Biochemist: A tryptophan stands out on one strand of this site. Whose is it?

Structural biologist: It belongs to our target, a chalcone isomerase domain-containing protein from Crenobacter. The structures and binding effects we discuss, however plausible, are computed rather than measured.

Biochemist: The target sequence is: MSAKFNSLVLSACLALMAGLAHALPPALAQTPALEVLGKGTMRWFGLKLYDAALFTPAGAPWQAGAPYALELRYARAFEGEALARSSGDEIARQGVPQAEIERYVELLRGVFPDVAAGDVIVGARRADGGASFWHNGRPVGRIDDPVFARRFFGIWLAPTTREPALRRALTKEGR

The starting binder, a 64-residue minibinder, is: QRLSRREKERLLQEFLEKVRRMMREIARLSRGGGSSEETRRRIRLMMNEIKSDYYIIMQVVFRD

Predicted starting complex, target first:
Amino acid sequence: MSAKFNSLVLSACLALMAGLAHALPPALAQTPALEVLGKGTMRWFGLKLYDAALFTPAGAPWQAGAPYALELRYARAFEGEALARSSGDEIARQGVPQAEIERYVELLRGVFPDVAAGDVIVGARRADGGASFWHNGRPVGRIDDPVFARRFFGIWLAPTTREPALRRALTKEGR
Amino acid sequence: QRLSRREKERLLQEFLEKVRRMMREIARLSRGGGSSEETRRRIRLMMNEIKSDYYIIMQVVFRD
């Protein structure tokens, strides 16, 4: 094996590494651009479930009323049904009435696909206050209710989150 | 990546121990004033946490 072979393998590895960089769907391109603010890992009894990245306008401090995006890169497969139901139970921590939780679960069933290990879900709060979702760069749904959007992203970003260390890593608060 | 049988067993034991701890806390709250709206809300939140973990354990340990 010559130096040419080693150079080609190295180049392919670098291209693969560059292709794994966090990137938002092109439909989120706007001014100012959403840029990464913080990153973290979701662990559950020590098991990695996904890596997360929070994008904000120009990478500025997170504001609940501004546009932003949350990228989840799954380390394990999950059925969309399980993601929707788990999300509803996490939203309940914010003091949301049960009837609204059931409605939110139904909305999320319409959005969440089954995911495989390595799959990427992007959820974005739009400027109009609603939420849009992508799976591996493909749009999978919109939910226009701004109260839903605030409560959904509150799973990771509200003080009521079960994962305060992840919240700090995403928002860069309390460095 | 597939988890080993040992890892699945550990996760199941972690989950079951959490359920056991939460059931003890629910019993304690029920004796101390379990009819109040705030106590019922706290119990509901603990049950929702167990349900959320249940959906995860089913996907991680029992999905083929």

How do they meet?

Structural biologist: The binder's two helices gather around target W44 and its neighbours F45, L47 and L49. The second helix also runs along a charged target stretch bearing D89, E90 and R93.

Biochemist: Is K51R+M58E likely to gain or lose affinity?

Structural biologist: Likely to gain, and it becomes the running best. Binder R51 keeps the lysine's salt bridge to target D89, while position 58 has no steady contact either way. Arginine may suit the carboxylate better, but neither mutation is isolated.

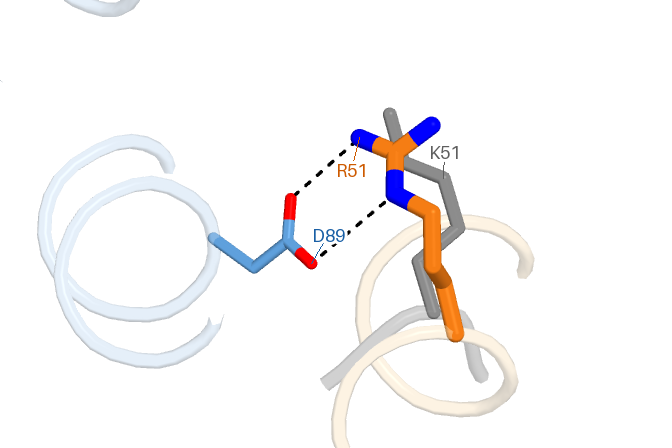
Close-up of K51R with target D89, the old side chain in gray, the new in orange and the target in blue. Here and below, any dashes link polar atoms that lie close in one sampled model; a bond that most other predictions lack is treated as absent in the text.

Biochemist: Is R44Q+S52I worth pursuing for binding?

Structural biologist: Yes, it is predicted to bind better, so both mutations carry forward. Binder S52 hydrogen-bonds to target S86 and E90, whereas I52 packs against D89, E90 and R162, plausibly covering their hydrocarbon stems. Binder R41 and N48 also gain hydrogen bonds. Binder position 44 makes no steady contact, though it could contribute indirectly.

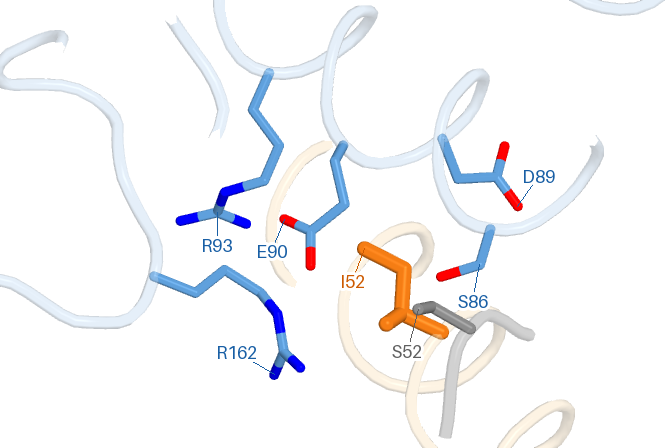
Close-up of S52I with target S86, D89, E90, R93 and R162.

Biochemist: Verdict on V60I+D64E?

Structural biologist: Predicted neutral, so the running best stands. Binder I60 meets target L47 and F78 just as valine does. Binder E64 gives up the aspartate's salt bridge to target R76, with no evident net cost.

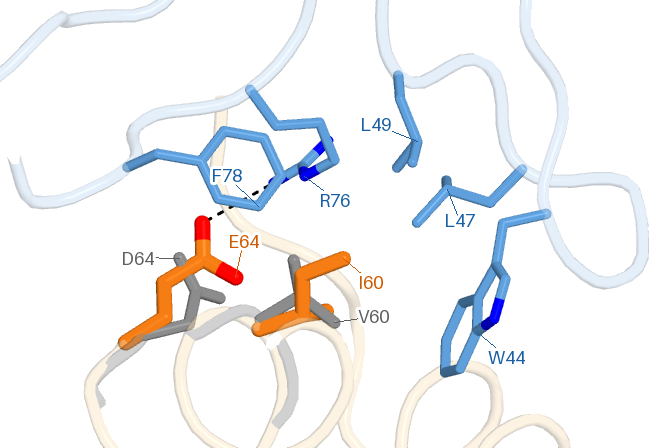
Close-up of V60I+D64E with target L47, R76 and F78, the old binder overlaid on the new pose.

Biochemist: Is L11A+E58D predicted to be the better binder?

Structural biologist: No, predicted worse. Binder L11 spans target W44 and L47, but alanine reaches only W44, and binder R10 loses its hydrogen bond to the target F45 backbone. With position 58 still out of contact, I suspect the lost hydrophobic bulk.

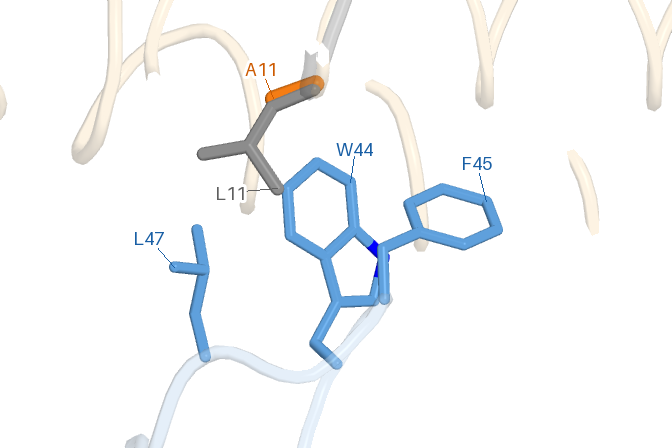
Close-up of L11A with target W44, F45 and L47.

Biochemist: Which way does affinity move with L45Y+D53Y?

Structural biologist: Nowhere much, by prediction, so we keep neither. Binder position 45 still rests on target R93. Binder Y53 trades a hydrogen bond to target W44 and a salt bridge to R162 for aromatic packing on W44 and F45, perhaps an even exchange.

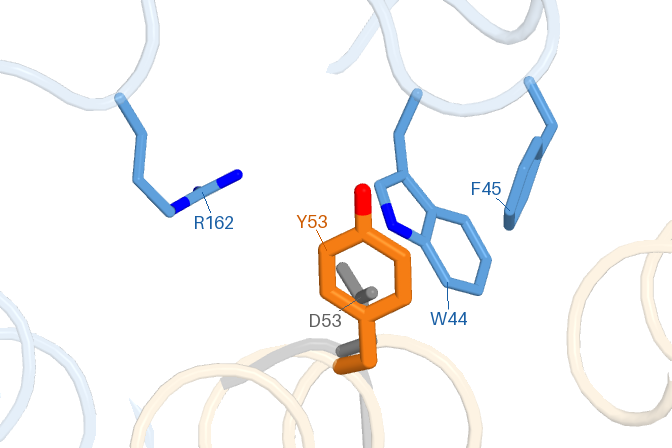
Close-up of D53Y with target W44, F45 and R162.

Biochemist: How does E49N+Y55I alter the interaction?

Structural biologist: The modelled strength is essentially unaltered. Binder N49 replaces salt bridges to target R93 and R162 with hydrogen bonds. Binder I55 loses the tyrosine's hydrogen bond to target D89 but adds A82 to its packing on R85 and S86. The running best stays.

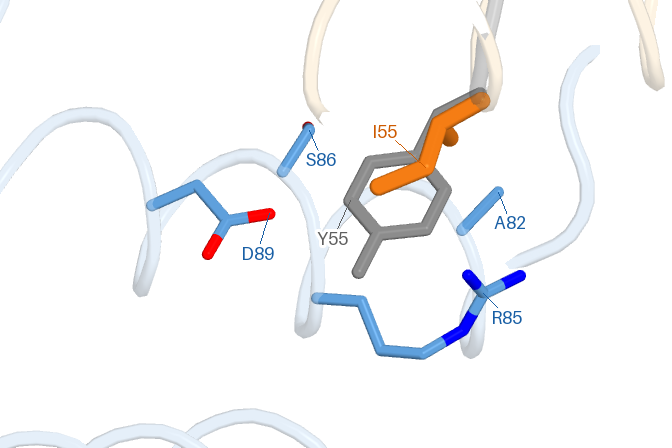
Close-up of Y55I with target A82, R85, S86 and D89.

Biochemist: Should E14L+S30A+R41L gain or lose affinity?

Structural biologist: Likely neither, so it is set aside. Binder L14 lies against target F45 as glutamate does, and position 30 stays out of contact. Binder L41 cannot make the arginine's hydrogen bond to the target R93 backbone, which appears dispensable.

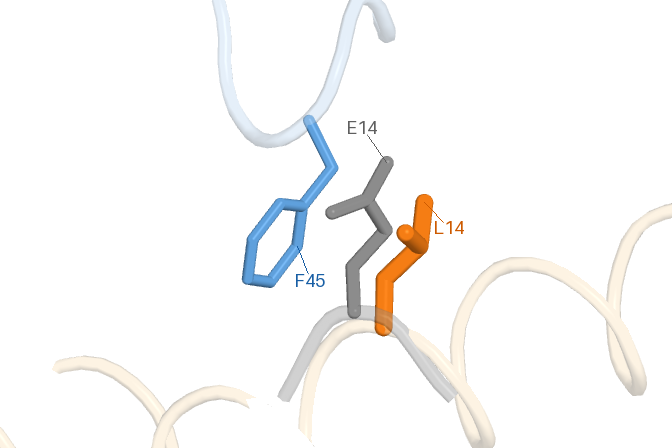
Close-up of E14L with target F45.

Biochemist: Is E14P+I56Y+R63K worth pursuing?

Structural biologist: No, it is expected to bind worse. Binder P14 still touches target F45, but proline can distort a helix, and binder R10 loses its bond to that residue's backbone. Binder Y56 adds target M42 to W44 and L49, possibly crowding the site. Binder K63 keeps the salt bridge to target E79, making it the least suspect.

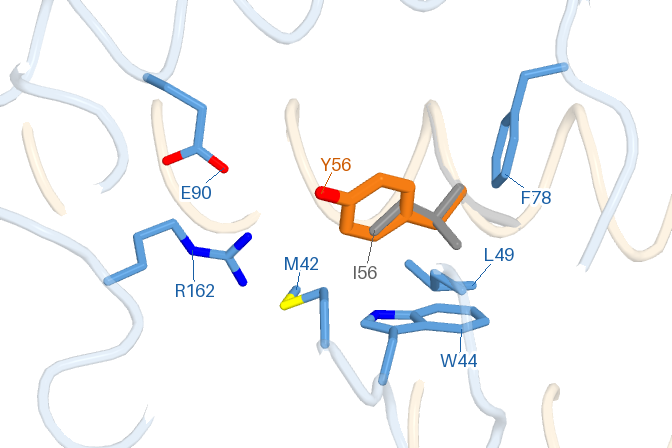
Close-up of I56Y with target M42, W44 and L49.

Biochemist: Your verdict on R10S+N48E+D64N?

Structural biologist: Predicted detrimental. Binder S10 no longer reaches the target F45 backbone. Binder E48 abandons hydrogen bonds to target D89 and R93 for contact with A92, and its charge may be unwelcome near D89. Binder N64 loses the bridge to target R76 and only grazes A77. The blame can't be divided.

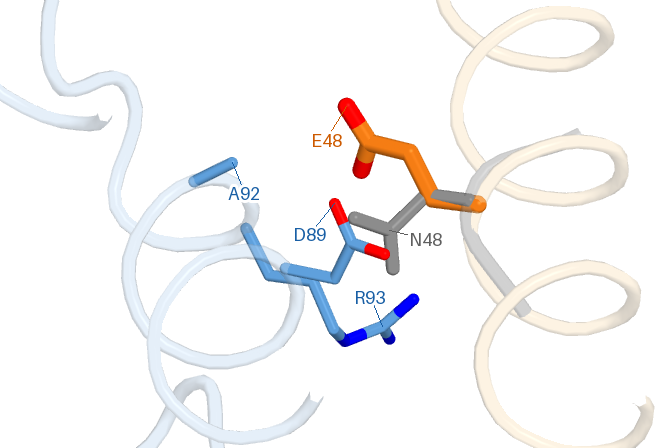
Close-up of N48E with target D89, A92 and R93.

Biochemist: Is L3I+L11S predicted to bind better?

Structural biologist: No, predicted far worse. Binder I3 keeps target L47 but loses R76. Binder S11 retains only target W44, and binder R10 again loses its backbone bond. Like alanine, serine probably underfills this hydrophobic patch, and it adds a polar group too.

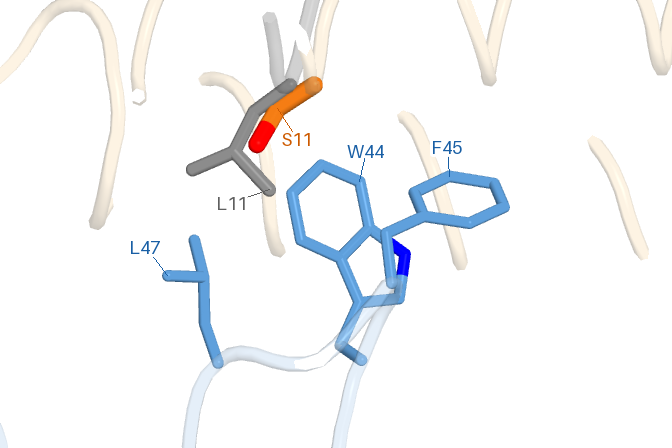
Close-up of L11S with target W44, F45 and L47.

Biochemist: Where does affinity go with E14R+Y55F?

Structural biologist: It is computed to stay put, as does the running best. Binder position 14 contacts target F45 even with its charge reversed. Binder F55 keeps target R85 but loses S86 and the hydrogen bond to D89, so the hydroxyl seems optional.

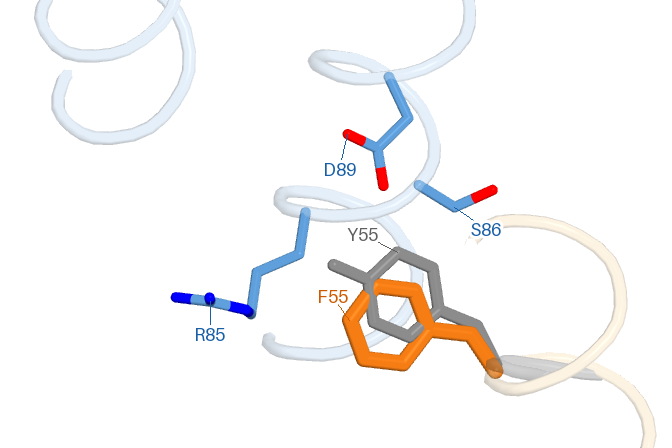
Close-up of Y55F with target R85, S86 and D89.

Biochemist: What does Q1A+I56F+Q59V do to the interaction?

Structural biologist: It is diminished in the prediction. Binder A1 keeps its backbone bond to target R76, and binder F56 adds target F78 to W44 and L49. Binder V59 keeps F78 but forfeits target A82 and the glutamine's hydrogen bonds to E79. That loss could explain it, as could another ring at 56.

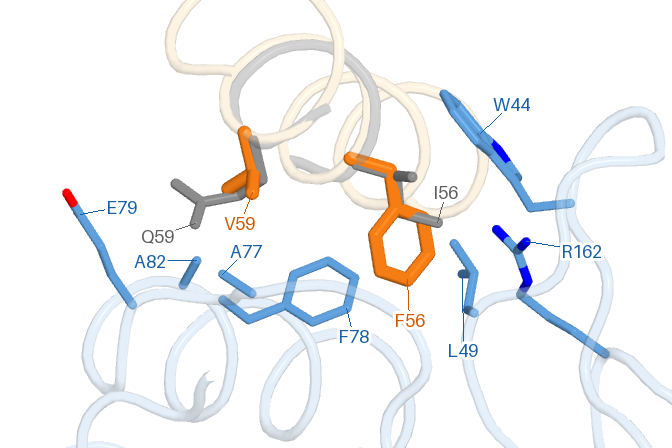
Close-up of Q59V and I56F with target W44, L49, F78, E79 and A82.

Biochemist: Is F15Y+N48A+I57F likely to gain or lose affinity?

Structural biologist: Likely to gain, making it the new running best. Binder F15 only brushes target F45, whereas Y15 packs against W44, and binder F57 puts a larger side chain than isoleucine on that same indole. Binder A48 swaps hydrogen bonds for packing on target D89. Enclosing the tryptophan may outweigh the salt bridges that binder E49 and D53 lose to target R162, though no mutation earns sole credit.

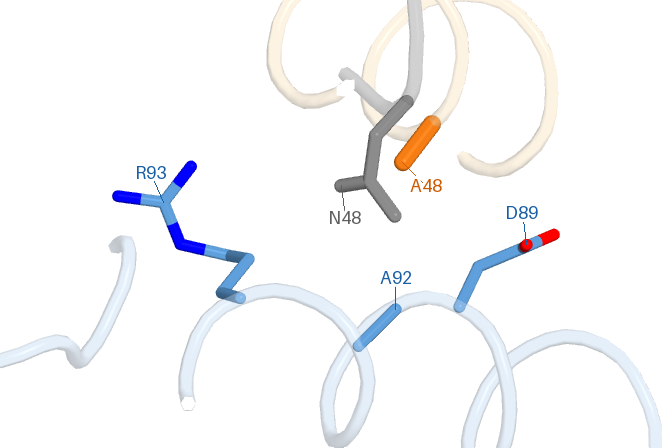
Close-up of N48A with target D89, A92 and R93.

Biochemist: Is R10L+L45K worth taking further?

Structural biologist: No, its predicted binding is worse. Binder L10 cannot hydrogen-bond to the target F45 backbone, echoing the serine there. Binder K45 still lies against target R93 but brings a like charge. Either could hurt.

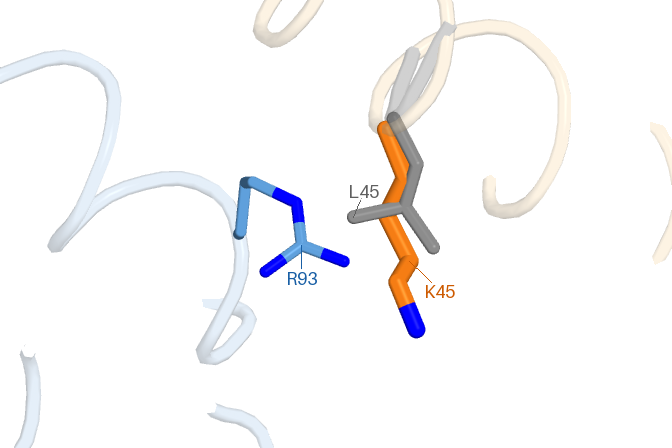
Close-up of L45K with target R93.

Biochemist: Verdict on E49N+Y55I in this background?

Structural biologist: Predicted neutral again, and not kept. Binder N49 adds hydrogen bonds to target R93 and R162, binder I55 adds target A82, and binder D53 regains its bridge to R162. Extra contacts needn't raise predicted affinity.

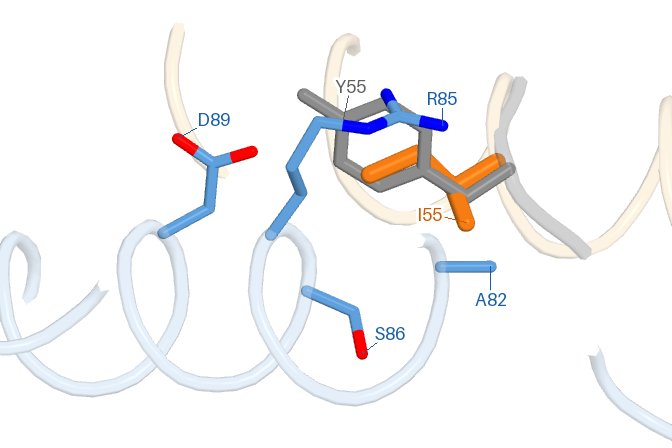
Close-up of Y55I with target A82, R85 and S86.

Biochemist: Is E14L+R63K the better binder?

Structural biologist: No, predicted comparable, so we leave it. Binder L14 stays on target F45, and binder K63 bridges to target E79 as arginine does. Binder L11 slips off target L47 without apparent penalty, so that contact alone can't explain the results with smaller residues at 11.

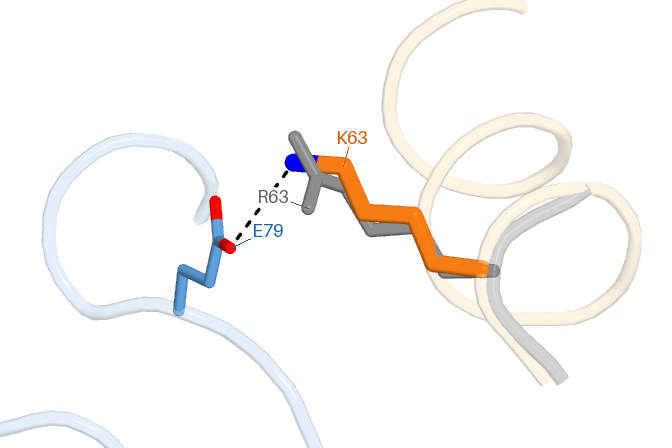
Close-up of R63K with target E79.

Biochemist: Which direction does affinity take with R51K+Y55I?

Structural biologist: Neither, in the model, and the running best holds. Binder K51 touches target D89 without the arginine's salt bridge, while binder I55 again adds target A82. Either these offset each other or arginine matters little here.

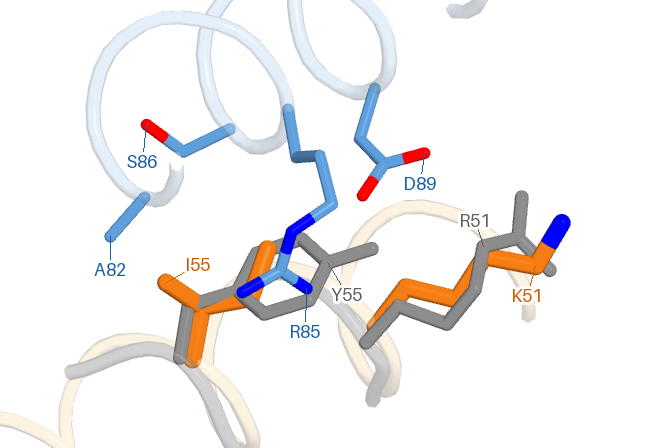
Close-up of Y55I and R51K with target A82, R85, S86 and D89.

Biochemist: How does E14L+Y55I+V60T change the interaction?

Structural biologist: Its predicted strength is about the same, so none is kept. Binder L14 and I55 behave as before. Binder T60 keeps target F78 and exchanges R76 for L47, its valine-like shape perhaps sufficing.

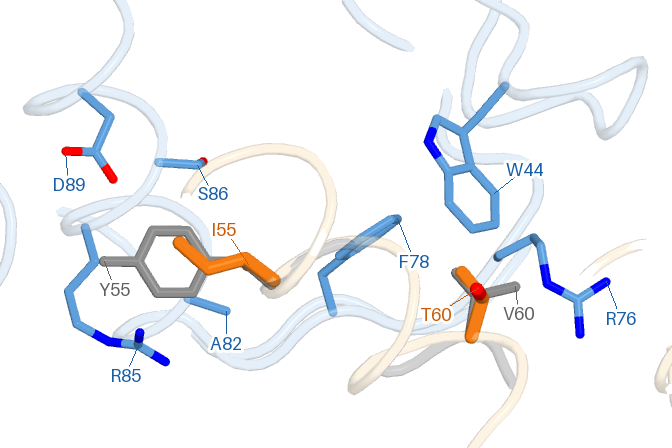
Close-up of Y55I and V60T with target R76, F78, A82, R85 and S86.

Biochemist: Is Q1S+Y15F likely to gain or lose affinity?

Structural biologist: Likely neither. Binder position 1 bonds to target R76 through its backbone, which serine preserves. Binder F15 now packs against target W44 like tyrosine, suggesting the ring suffices. The running best is unchanged.

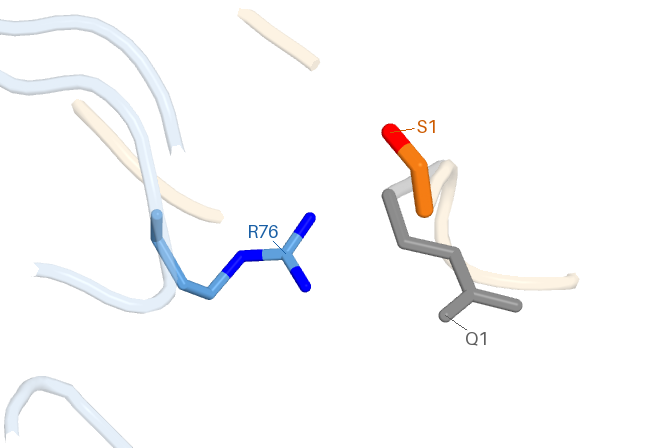
Close-up of Q1S with target R76.

Biochemist: Which design is best overall?

Structural biologist: The one carrying F15Y+R44Q+N48A+K51R+S52I+I57F+M58E, predicted to bind far better than the start, with a confidently modelled interface.

Its sequence is: QRLSRREKERLLQEYLEKVRRMMREIARLSRGGGSSEETRRRIQLMMAEIRIDYYIFEQVVFRD

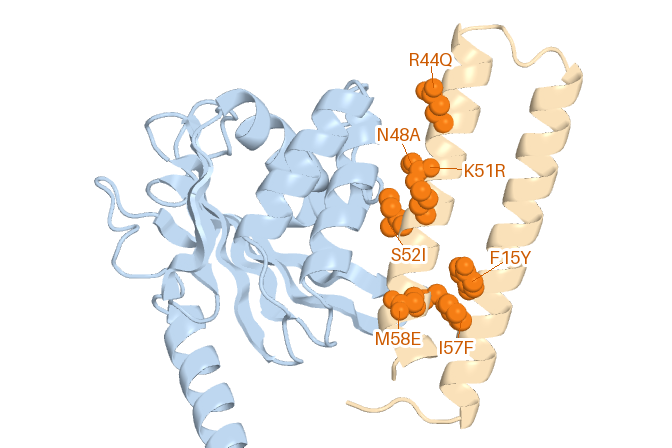
The final complex, with the target pale blue, the binder pale orange and the side chains that differ from the start as orange spheres.

Biochemist: So what does this target want?

Structural biologist: The predictions favor hydrophobic cover around target W44, with binder L11, I56 and aromatic rings at 15 and 57. They favor binder R10 reaching the target F45 backbone and binder Q59 hydrogen-bonding to target E79. Near target D89, they favor binder I52, a small A48 and a basic residue at 51. Binder positions 1, 49, 55 and 60 tolerate the replacements tried, and 14 accepts leucine or arginine.

Since mutations come in groups, the cautions are inferences: avoid shrinking binder L11, replacing R10 or Q59, and placing proline at 14, lysine at 45, glutamate at 48 or a ring at 56.